# Fitting a nanobody to the charged helices of RaiA

How does a binder grip a surface where opposite charges sit side by side, mixed in with greasy side chains? That is the problem posed by this site on RaiA, the ribosome-associated translation inhibitor from the FCB group of bacteria. Covering a charged group strips away some of its water, and the binder has to offer something in return.

The structures and binding effects here may be plausible, but all are computed, not measured.

The target sequence: MKISITARHFSISEETRAYVDNEIKKILKIFDRIISANIILEKIKDYEYETEIIVQAPIKTLTIHEKDEDLIKSVDLAVGKMIRQLKKYKGQFKTKHEKFNDDQ

The starting nanobody: QVQLAESGGGLVQPGGSLRLSCSASGGTDDVRTMGWYRQAPGKQRELVASIRLLGGGGTNYADSVKGRFTISRDNVEKRVYLEMNNLKPEDTAVYYCNAIAYYERYWGQGTQVTVSS

In silico complex, binder last:
Amino acid sequence: MKISITARHFSISEETRAYVDNEIKKILKIFDRIISANIILEKIKDYEYETEIIVQAPIKTLTIHEKDEDLIKSVDLAVGKMIRQLKKYKGQFKTKHEKFNDDQ
Amino acid sequence: QVQLAESGGGLVQPGGSLRLSCSASGGTDDVRTMGWYRQAPGKQRELVASIRLLGGGGTNYADSVKGRFTISRDNVEKRVYLEMNNLKPEDTAVYYCNAIAYYERYWGQGTQVTVSS
Repeated sequence: MKISITARHFSISEETRAYVDNEIKKILKIFDRIISANIILEKIKDYEYETEIIVQAPIKTLTIHEKDEDLIKSVDLAVGKMIRQLKKYKGQFKTKHEKFNDDQ
Repeated sequence: QVQLAESGGGLVQPGGSLRLSCSASGGTDDVRTMGWYRQAPGKQRELVASIRLLGGGGTNYADSVKGRFTISRDNVEKRVYLEMNNLKPEDTAVYYCNAIAYYERYWGQGTQVTVSS
């Protein structure tokens, strides 16, 4: 399991890095088969930040992007979007309770 | 489901002051950030000010309002205030309260601020 946090074109404080690390660890708890998580924080220009999260999972790579004029809001939105996608992906591995009468 | 209630908008002369208020209700355990965006006619919505409710209360302001506007919070009531001083005609817009809670954006309905002689 590997986690990386990269800031492009700007520096982030230790407090911000710790916040992001904490939030990414919540993503990893959703699905124990995650191979790696890469988080890229980018300052595109003044008041325009983008958070990209790339999760390597079995047979699929999940990628999301979120922007906001506030860096931490872009992180929060990206984490939320990835959580939703991971829950959907994880559900696809489970045997659905089909509405068949054969209840083994 | 978070609901946001705004108040405090109105008509004021240049150089005047207003105080906006916004409260969050309806499941507020994970309200992370609150703040204000504004949209003037024919312009894109822009950030005015935001404040962290989780952590140390860090603030962010648009350059155009620094030194004139102050955002503050009441974590107990899940409420934020925007003190707007030395208002200018360029501050005329609909001001929207915004929150990030449960990893989603929530918006108020907006309150009109008009700065005119």

Residues are numbered sequentially along each chain, not by an antibody scheme. Each trial makes one mutation in the baseline, the best design up to that point.

## The helical face under CDR1 and CDR3

What happens when the nanobody's Thr33, a CDR1 residue resting against the target's Lys73, goes to Gln? The result is a large predicted loss, with no reliable pose to inspect. A longer, flexible amide may fit poorly here, but that is a guess.

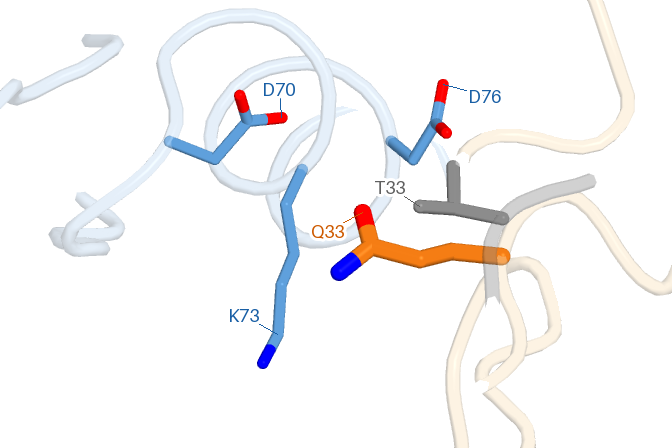
Thr33 to Gln near the target's Asp70, Lys73 and Asp76, with the old side chain gray, the new one orange and target residues blue. Here and below, any dashes link polar atoms that lie close in one sampled model; the text goes by what most predictions agree on, which may be fewer bonds.

How does Tyr103 to Asp fare in CDR3? The tyrosine hydrogen-bonds to the target's Glu23 and lies across Glu23, Asp76, Val79, Gly80 and Ile83. The predicted loss is large, and the complex no longer settles into a convincing arrangement. Aspartate probably covers too little surface while bringing negative charge toward acidic neighbors.

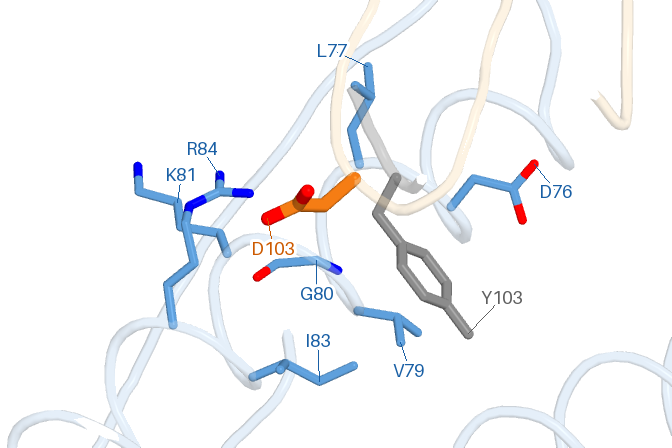
Tyr103 to Asp, with the variant laid onto the earlier pose, near target residues including Asp76, Val79, Gly80 and Ile83.

And Thr33 to His, again replacing the threonine that leans on the target's Lys73? This brings a predicted gain and becomes the baseline. Histidine keeps that contact, reaches Ile72 and hydrogen-bonds to Asp76, although hydrogen bonds elsewhere are reshuffled. Its flat, polar ring seems suited to a spot where hydrocarbon and carboxylate meet.

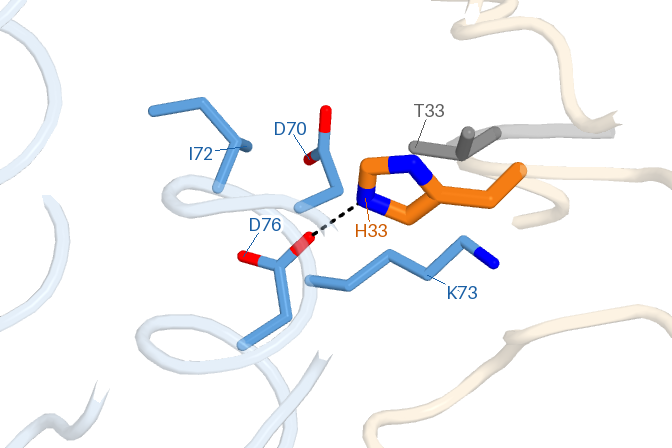
Thr33 to His beside the target's Asp70, Ile72, Lys73 and Asp76.

## The tip of CDR2

Does Leu54 to Val matter, given that the leucine has no lasting contact with the target? Predicted binding is essentially unchanged, so leucine stays. Valine does touch the target's Tyr19, apparently too little to count.

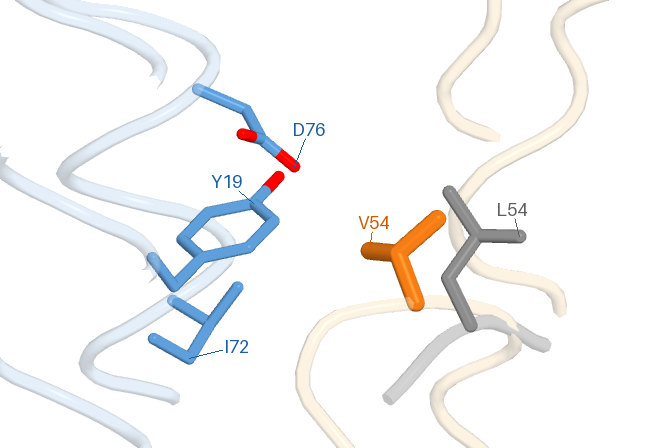
Leu54 to Val near the target's Tyr19, Ile72 and Asp76.

What about Gly55 to Leu, next door, where the glycine also makes no steady contact? A predicted gain follows, and the mutation joins the baseline. Leu55 settles against the target's Tyr19 and Ile72, and the binder's Leu54 now meets Tyr19 too. Burying this hydrophobic patch is the likely benefit.

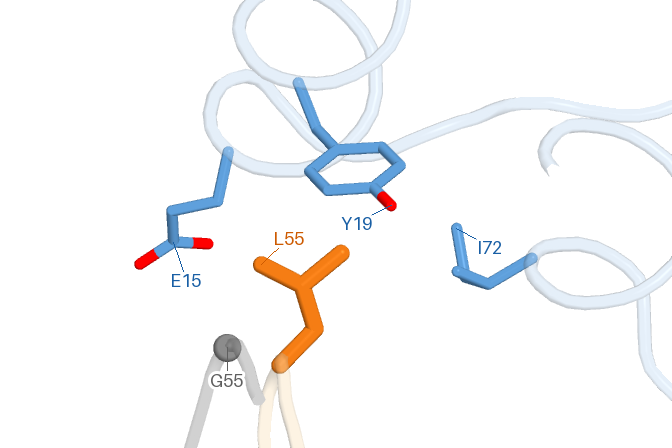
Gly55 to Leu by the target's Glu15, Tyr19 and Ile72.

How does Leu54 to Val play out now that the leucine sits on the target's Tyr19? Again there is no appreciable predicted change, and the baseline stands. Valine keeps the contact while the binder's Leu55 picks up the target's Thr16. Either branched side chain seems adequate.

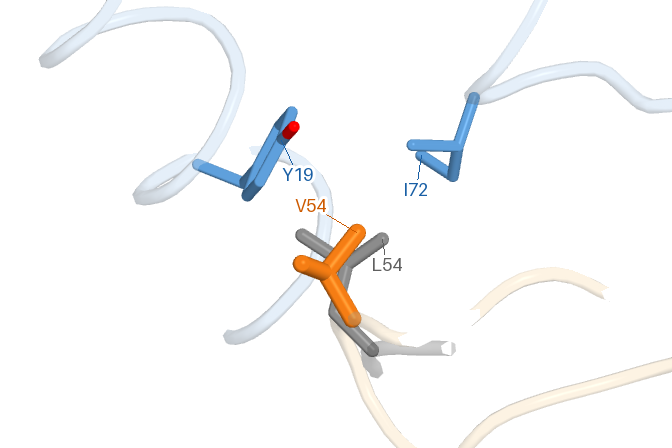
Leu54 to Val in the Leu55 design, with the target's Tyr19 and Ile72.

## Around the target's Asp70 and Asp76

What does His33 to Val do, replacing a ring that contacts the target's Ile72 and Lys73 and hydrogen-bonds to Asp76? It causes a large predicted loss. Of those partners only Lys73 remains, suggesting that histidine's reach and polarity both matter.

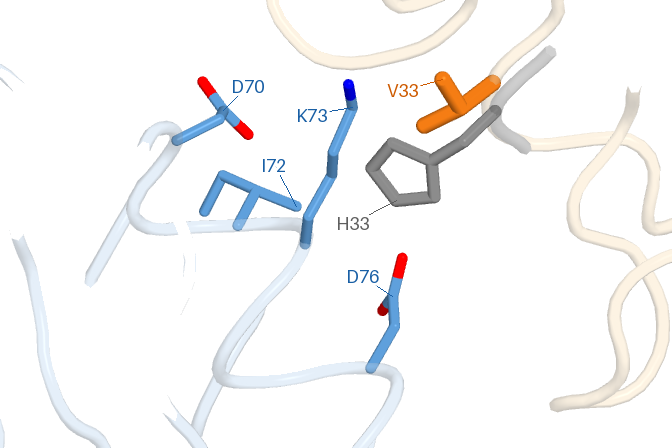
His33 to Val alongside the target's Asp70, Ile72, Lys73 and Asp76.

Ser50 in CDR2 now hydrogen-bonds to the target's Glu69, so what comes of Ser50 to Tyr? The answer is a predicted loss. Tyrosine gives up the bond and merely grazes the target's Lys73, while the binder's Arg52 stops resting on Asp70 and Ile72. The bulky ring probably disturbs the local fit.

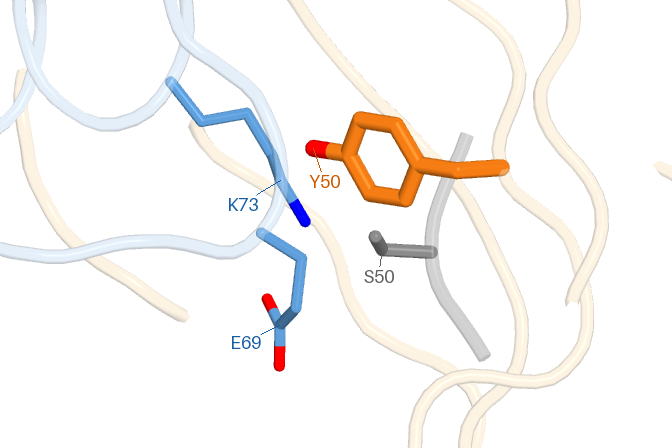
Ser50 to Tyr near the target's Glu69 and Lys73.

How does the interface respond to Arg32 to Glu? This CDR1 arginine forms salt bridges with the target's Glu23 and Asp76 and a hydrogen bond to Tyr19, while lying near the similarly charged Lys26. The predicted loss is large, and no dependable pose emerges. Repulsion from the acidic pair presumably outweighs any attraction to Lys26.

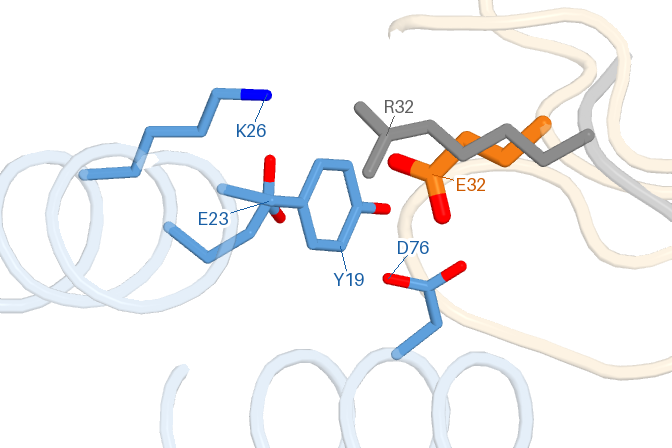
Arg32 to Glu among the target's Tyr19, Glu23, Lys26 and Asp76.

What about Arg52 to Tyr in CDR2, where arginine lies against the target's Asp70 and Ile72 and forms a salt bridge with Asp70? This too is a large predicted loss. Tyrosine touches the same residues and even hydrogen-bonds to Asp70, so the missing positive charge is the likeliest cause.

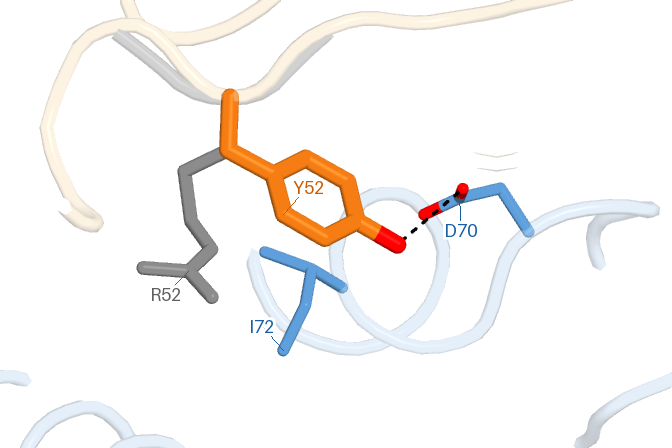
Arg52 to Tyr at the target's Asp70 and Ile72, with the old binder laid onto the new pose.

## CDR3 along the helix

What is the effect of Ile100 to Val, where isoleucine sits against the target's Lys73 and Leu77? It yields a predicted gain and is carried forward. Valine keeps both contacts, while the binder's Tyr103 regains contact with Asp76 and its Arg105 forms a salt bridge with Asp68. Trimming one carbon may let the loop seat more comfortably.

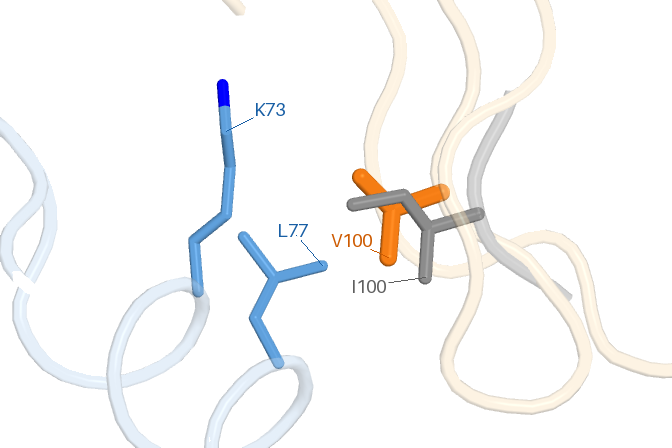
Ile100 to Val against the target's Lys73 and Leu77.

How does Tyr103 to Lys compare? The tyrosine still bonds to the target's Glu23 and spans the surface from Asp76 to Ile83, with its backbone hydrogen-bonded to Arg84. A large predicted loss results. Lysine makes salt bridges with Glu23 and Asp76, but approaches Lys26 and loses Ile83 and Arg84. Charge pairing seems a poor substitute for the broad ring.

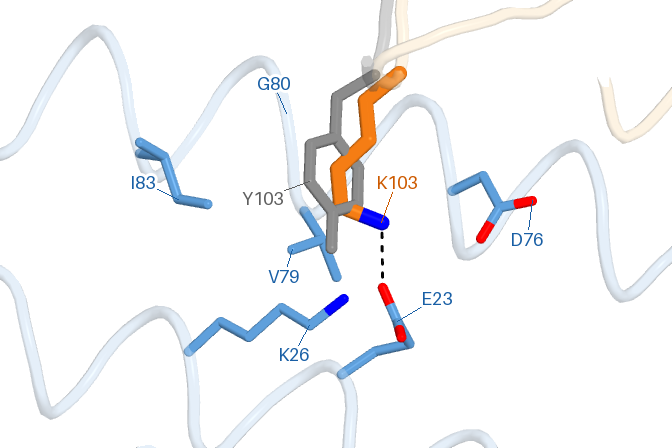
Tyr103 to Lys with the target's Glu23, Lys26, Asp76, Val79, Gly80 and Ile83.

And Tyr103 to Leu, which puts a nonpolar side chain in place of that same ring and its bond to the target's Glu23? The predicted loss is again large. The pose shifts, leaving leucine on the target's Leu77, Gly80 and Lys81 while the binder's Tyr102 takes over the bond to Glu23. The site appears to favor an aromatic surface and a hydroxyl together.

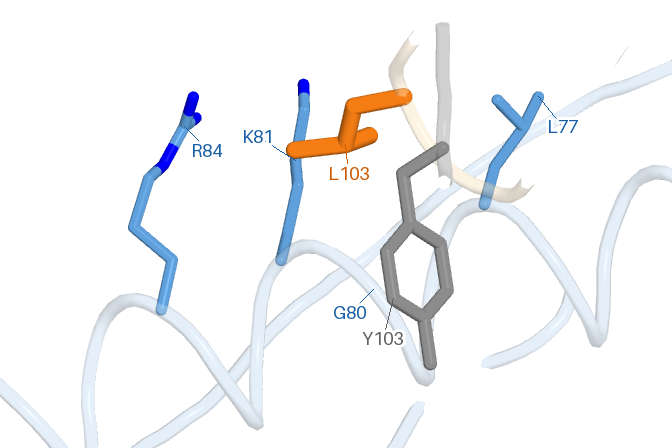
Tyr103 to Leu near the target's Leu77, Gly80, Lys81 and Arg84, with the old binder laid onto the new pose.

## The flanks of the interface

What follows from Leu54 to Gly, removing the side chain that lies on the target's Tyr19? There is a predicted loss. Glycine holds no lasting contact and may also loosen the loop. Since valine is tolerated, some hydrophobic bulk seems to be what counts.

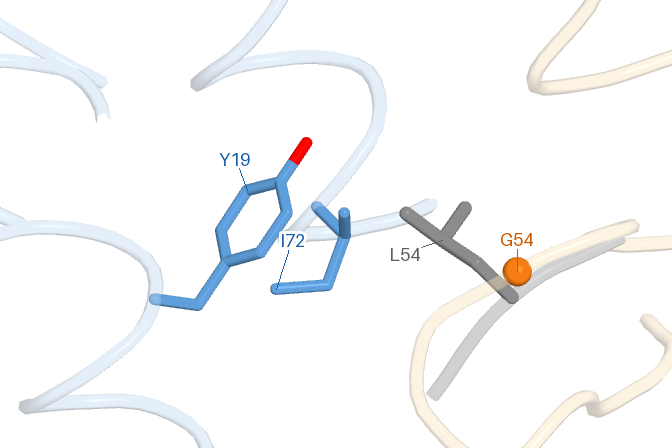
Leu54 to Gly near the target's Tyr19 and Ile72.

What about Asn98 to Gly in CDR3? The asparagine hydrogen-bonds to the target's Lys73 in the starting design but has no steady partner in this baseline. The mutation is neutral for predicted binding and is not kept. Glycine makes no stable contact either, so the position probably contributes little.

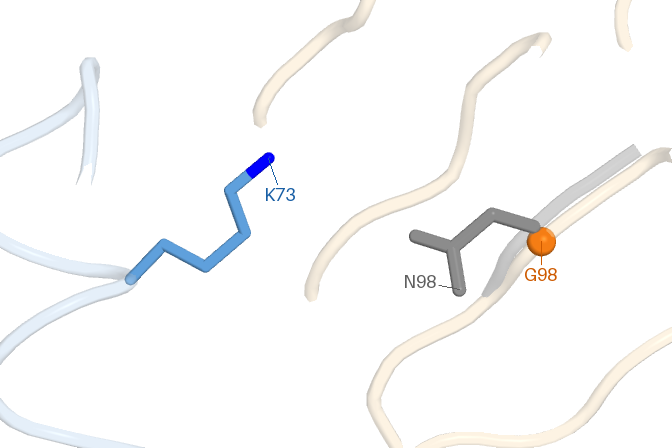
Asn98 to Gly near the target's Lys73.

How does Ser50 to Ile turn out, replacing the hydroxyl bonded to the target's Glu69? It produces a large predicted loss. Isoleucine presses against Asp70 and Lys73, and the binder's Leu55 slips off the target's Glu15 and Ile72. As with tyrosine, added bulk seems to unsettle CDR2, and here it covers charges it cannot satisfy.

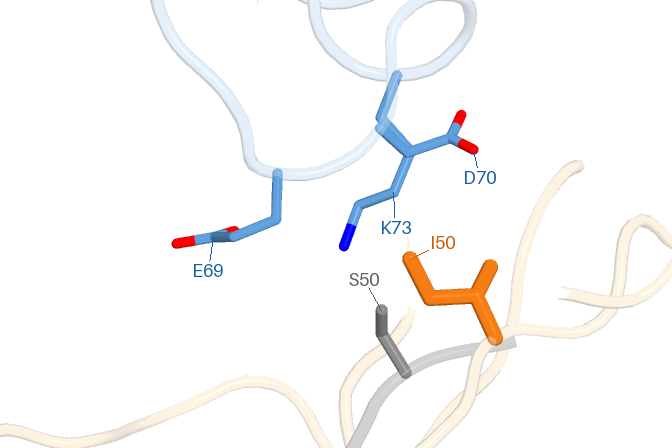
Ser50 to Ile among the target's Glu69, Asp70 and Lys73.

## CDR1 among the charges

What happens with His33 to Gln, exchanging the ring that meets the target's Ile72, Lys73 and Asp76 for an amide? The outcome is a large predicted loss, with the binder's placement left uncertain. Glutamine can also donate hydrogen bonds, so histidine's rigid shape probably matters too.

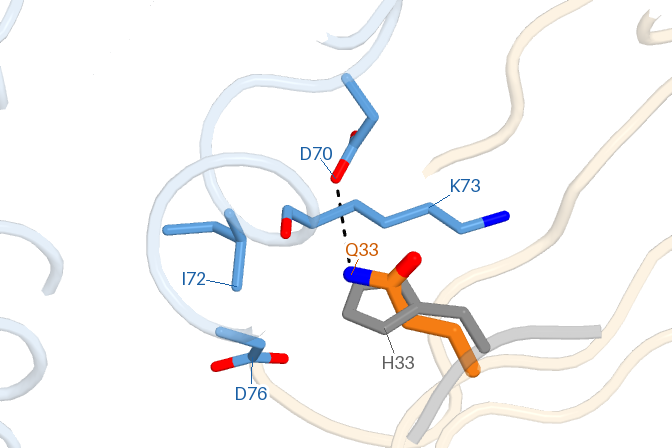
His33 to Gln near the target's Asp70, Ile72, Lys73 and Asp76.

And Arg32 to Ile, which removes the charge paired with the target's Glu23 and Asp76 and lying near Lys26, along with the bond to Tyr19? Another large predicted loss follows, without a trustworthy pose. Isoleucine adds no repelling charge, which suggests that arginine's own interactions are needed.

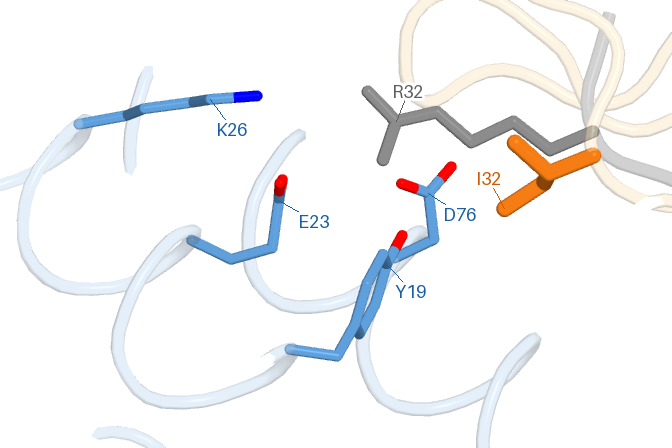
Arg32 to Ile beside the target's Tyr19, Glu23, Lys26 and Asp76.

What does His33 to Asp do, given histidine's contacts with the target's Ile72 and Lys73 and its bond to Asp76? The predicted loss is large. Aspartate forms a salt bridge with Lys73 but loses the other partners and sits near Asp70, whose salt bridge with the binder's Arg52 disappears. The new charge pair apparently cannot repay that disruption.

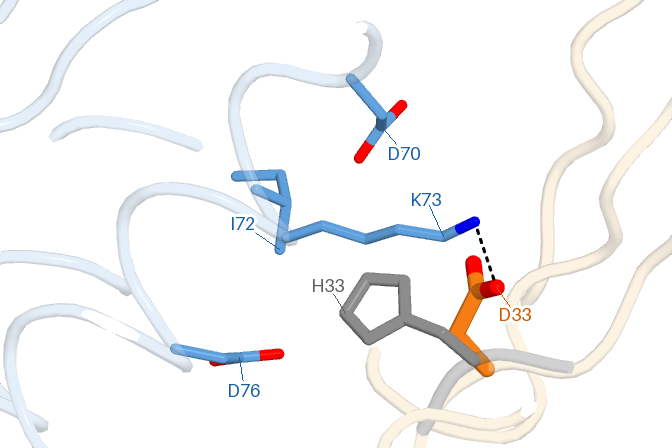
His33 to Asp amid the target's Asp70, Ile72, Lys73 and Asp76.

## What the RaiA surface asks for

The best design carries Thr33 to His, Gly55 to Leu and Ile100 to Val. Together they give a large predicted gain over the start, with a confidently modelled interface.

Its sequence: QVQLAESGGGLVQPGGSLRLSCSASGGTDDVRHMGWYRQAPGKQRELVASIRLLLGGGTNYADSVKGRFTISRDNVEKRVYLEMNNLKPEDTAVYYCNAVAYYERYWGQGTQVTVSS

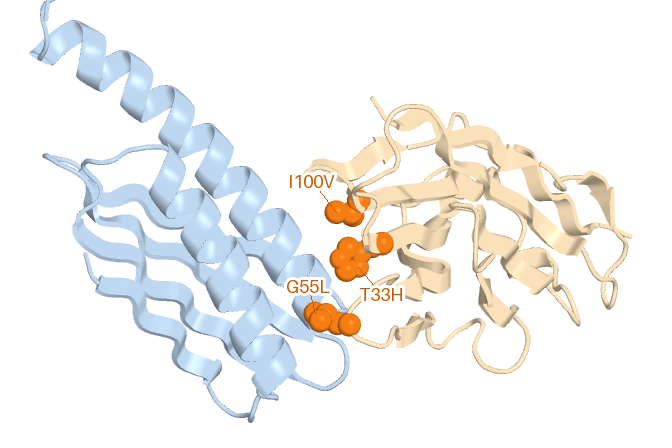
The final complex, with the target pale blue, the binder pale orange and the side chains that differ from the start as orange spheres.

The predictions favor arginine at binder position 32, facing the target's Glu23 and Asp76, and at 52, facing Asp70. They favor rings that both cover surface and hydrogen-bond: His33 over the target's Ile72, Lys73 and Asp76, and Tyr103 between Glu23 and Ile83. Every replacement tried for these residues brings a large predicted loss.

Around that core, the models prefer Leu55 on the target's Tyr19 and Ile72, leucine or valine at binder position 54, and a compact Val100 against the target's Lys73 and Leu77. Binder position 50 does best with its small, polar serine, while 98 tolerates glycine. The binder's Glu104 and Arg105 pair with the target's Arg84 and Asp68, but their importance is untested.

The predictions argue against acidic side chains at binder positions 32, 33 and 103, bulk at 50, and glycine at 54. They also caution against giving up a well-fitted ring for a salt bridge, because on this surface a charge that finds a partner often finds a like-charged neighbor as well.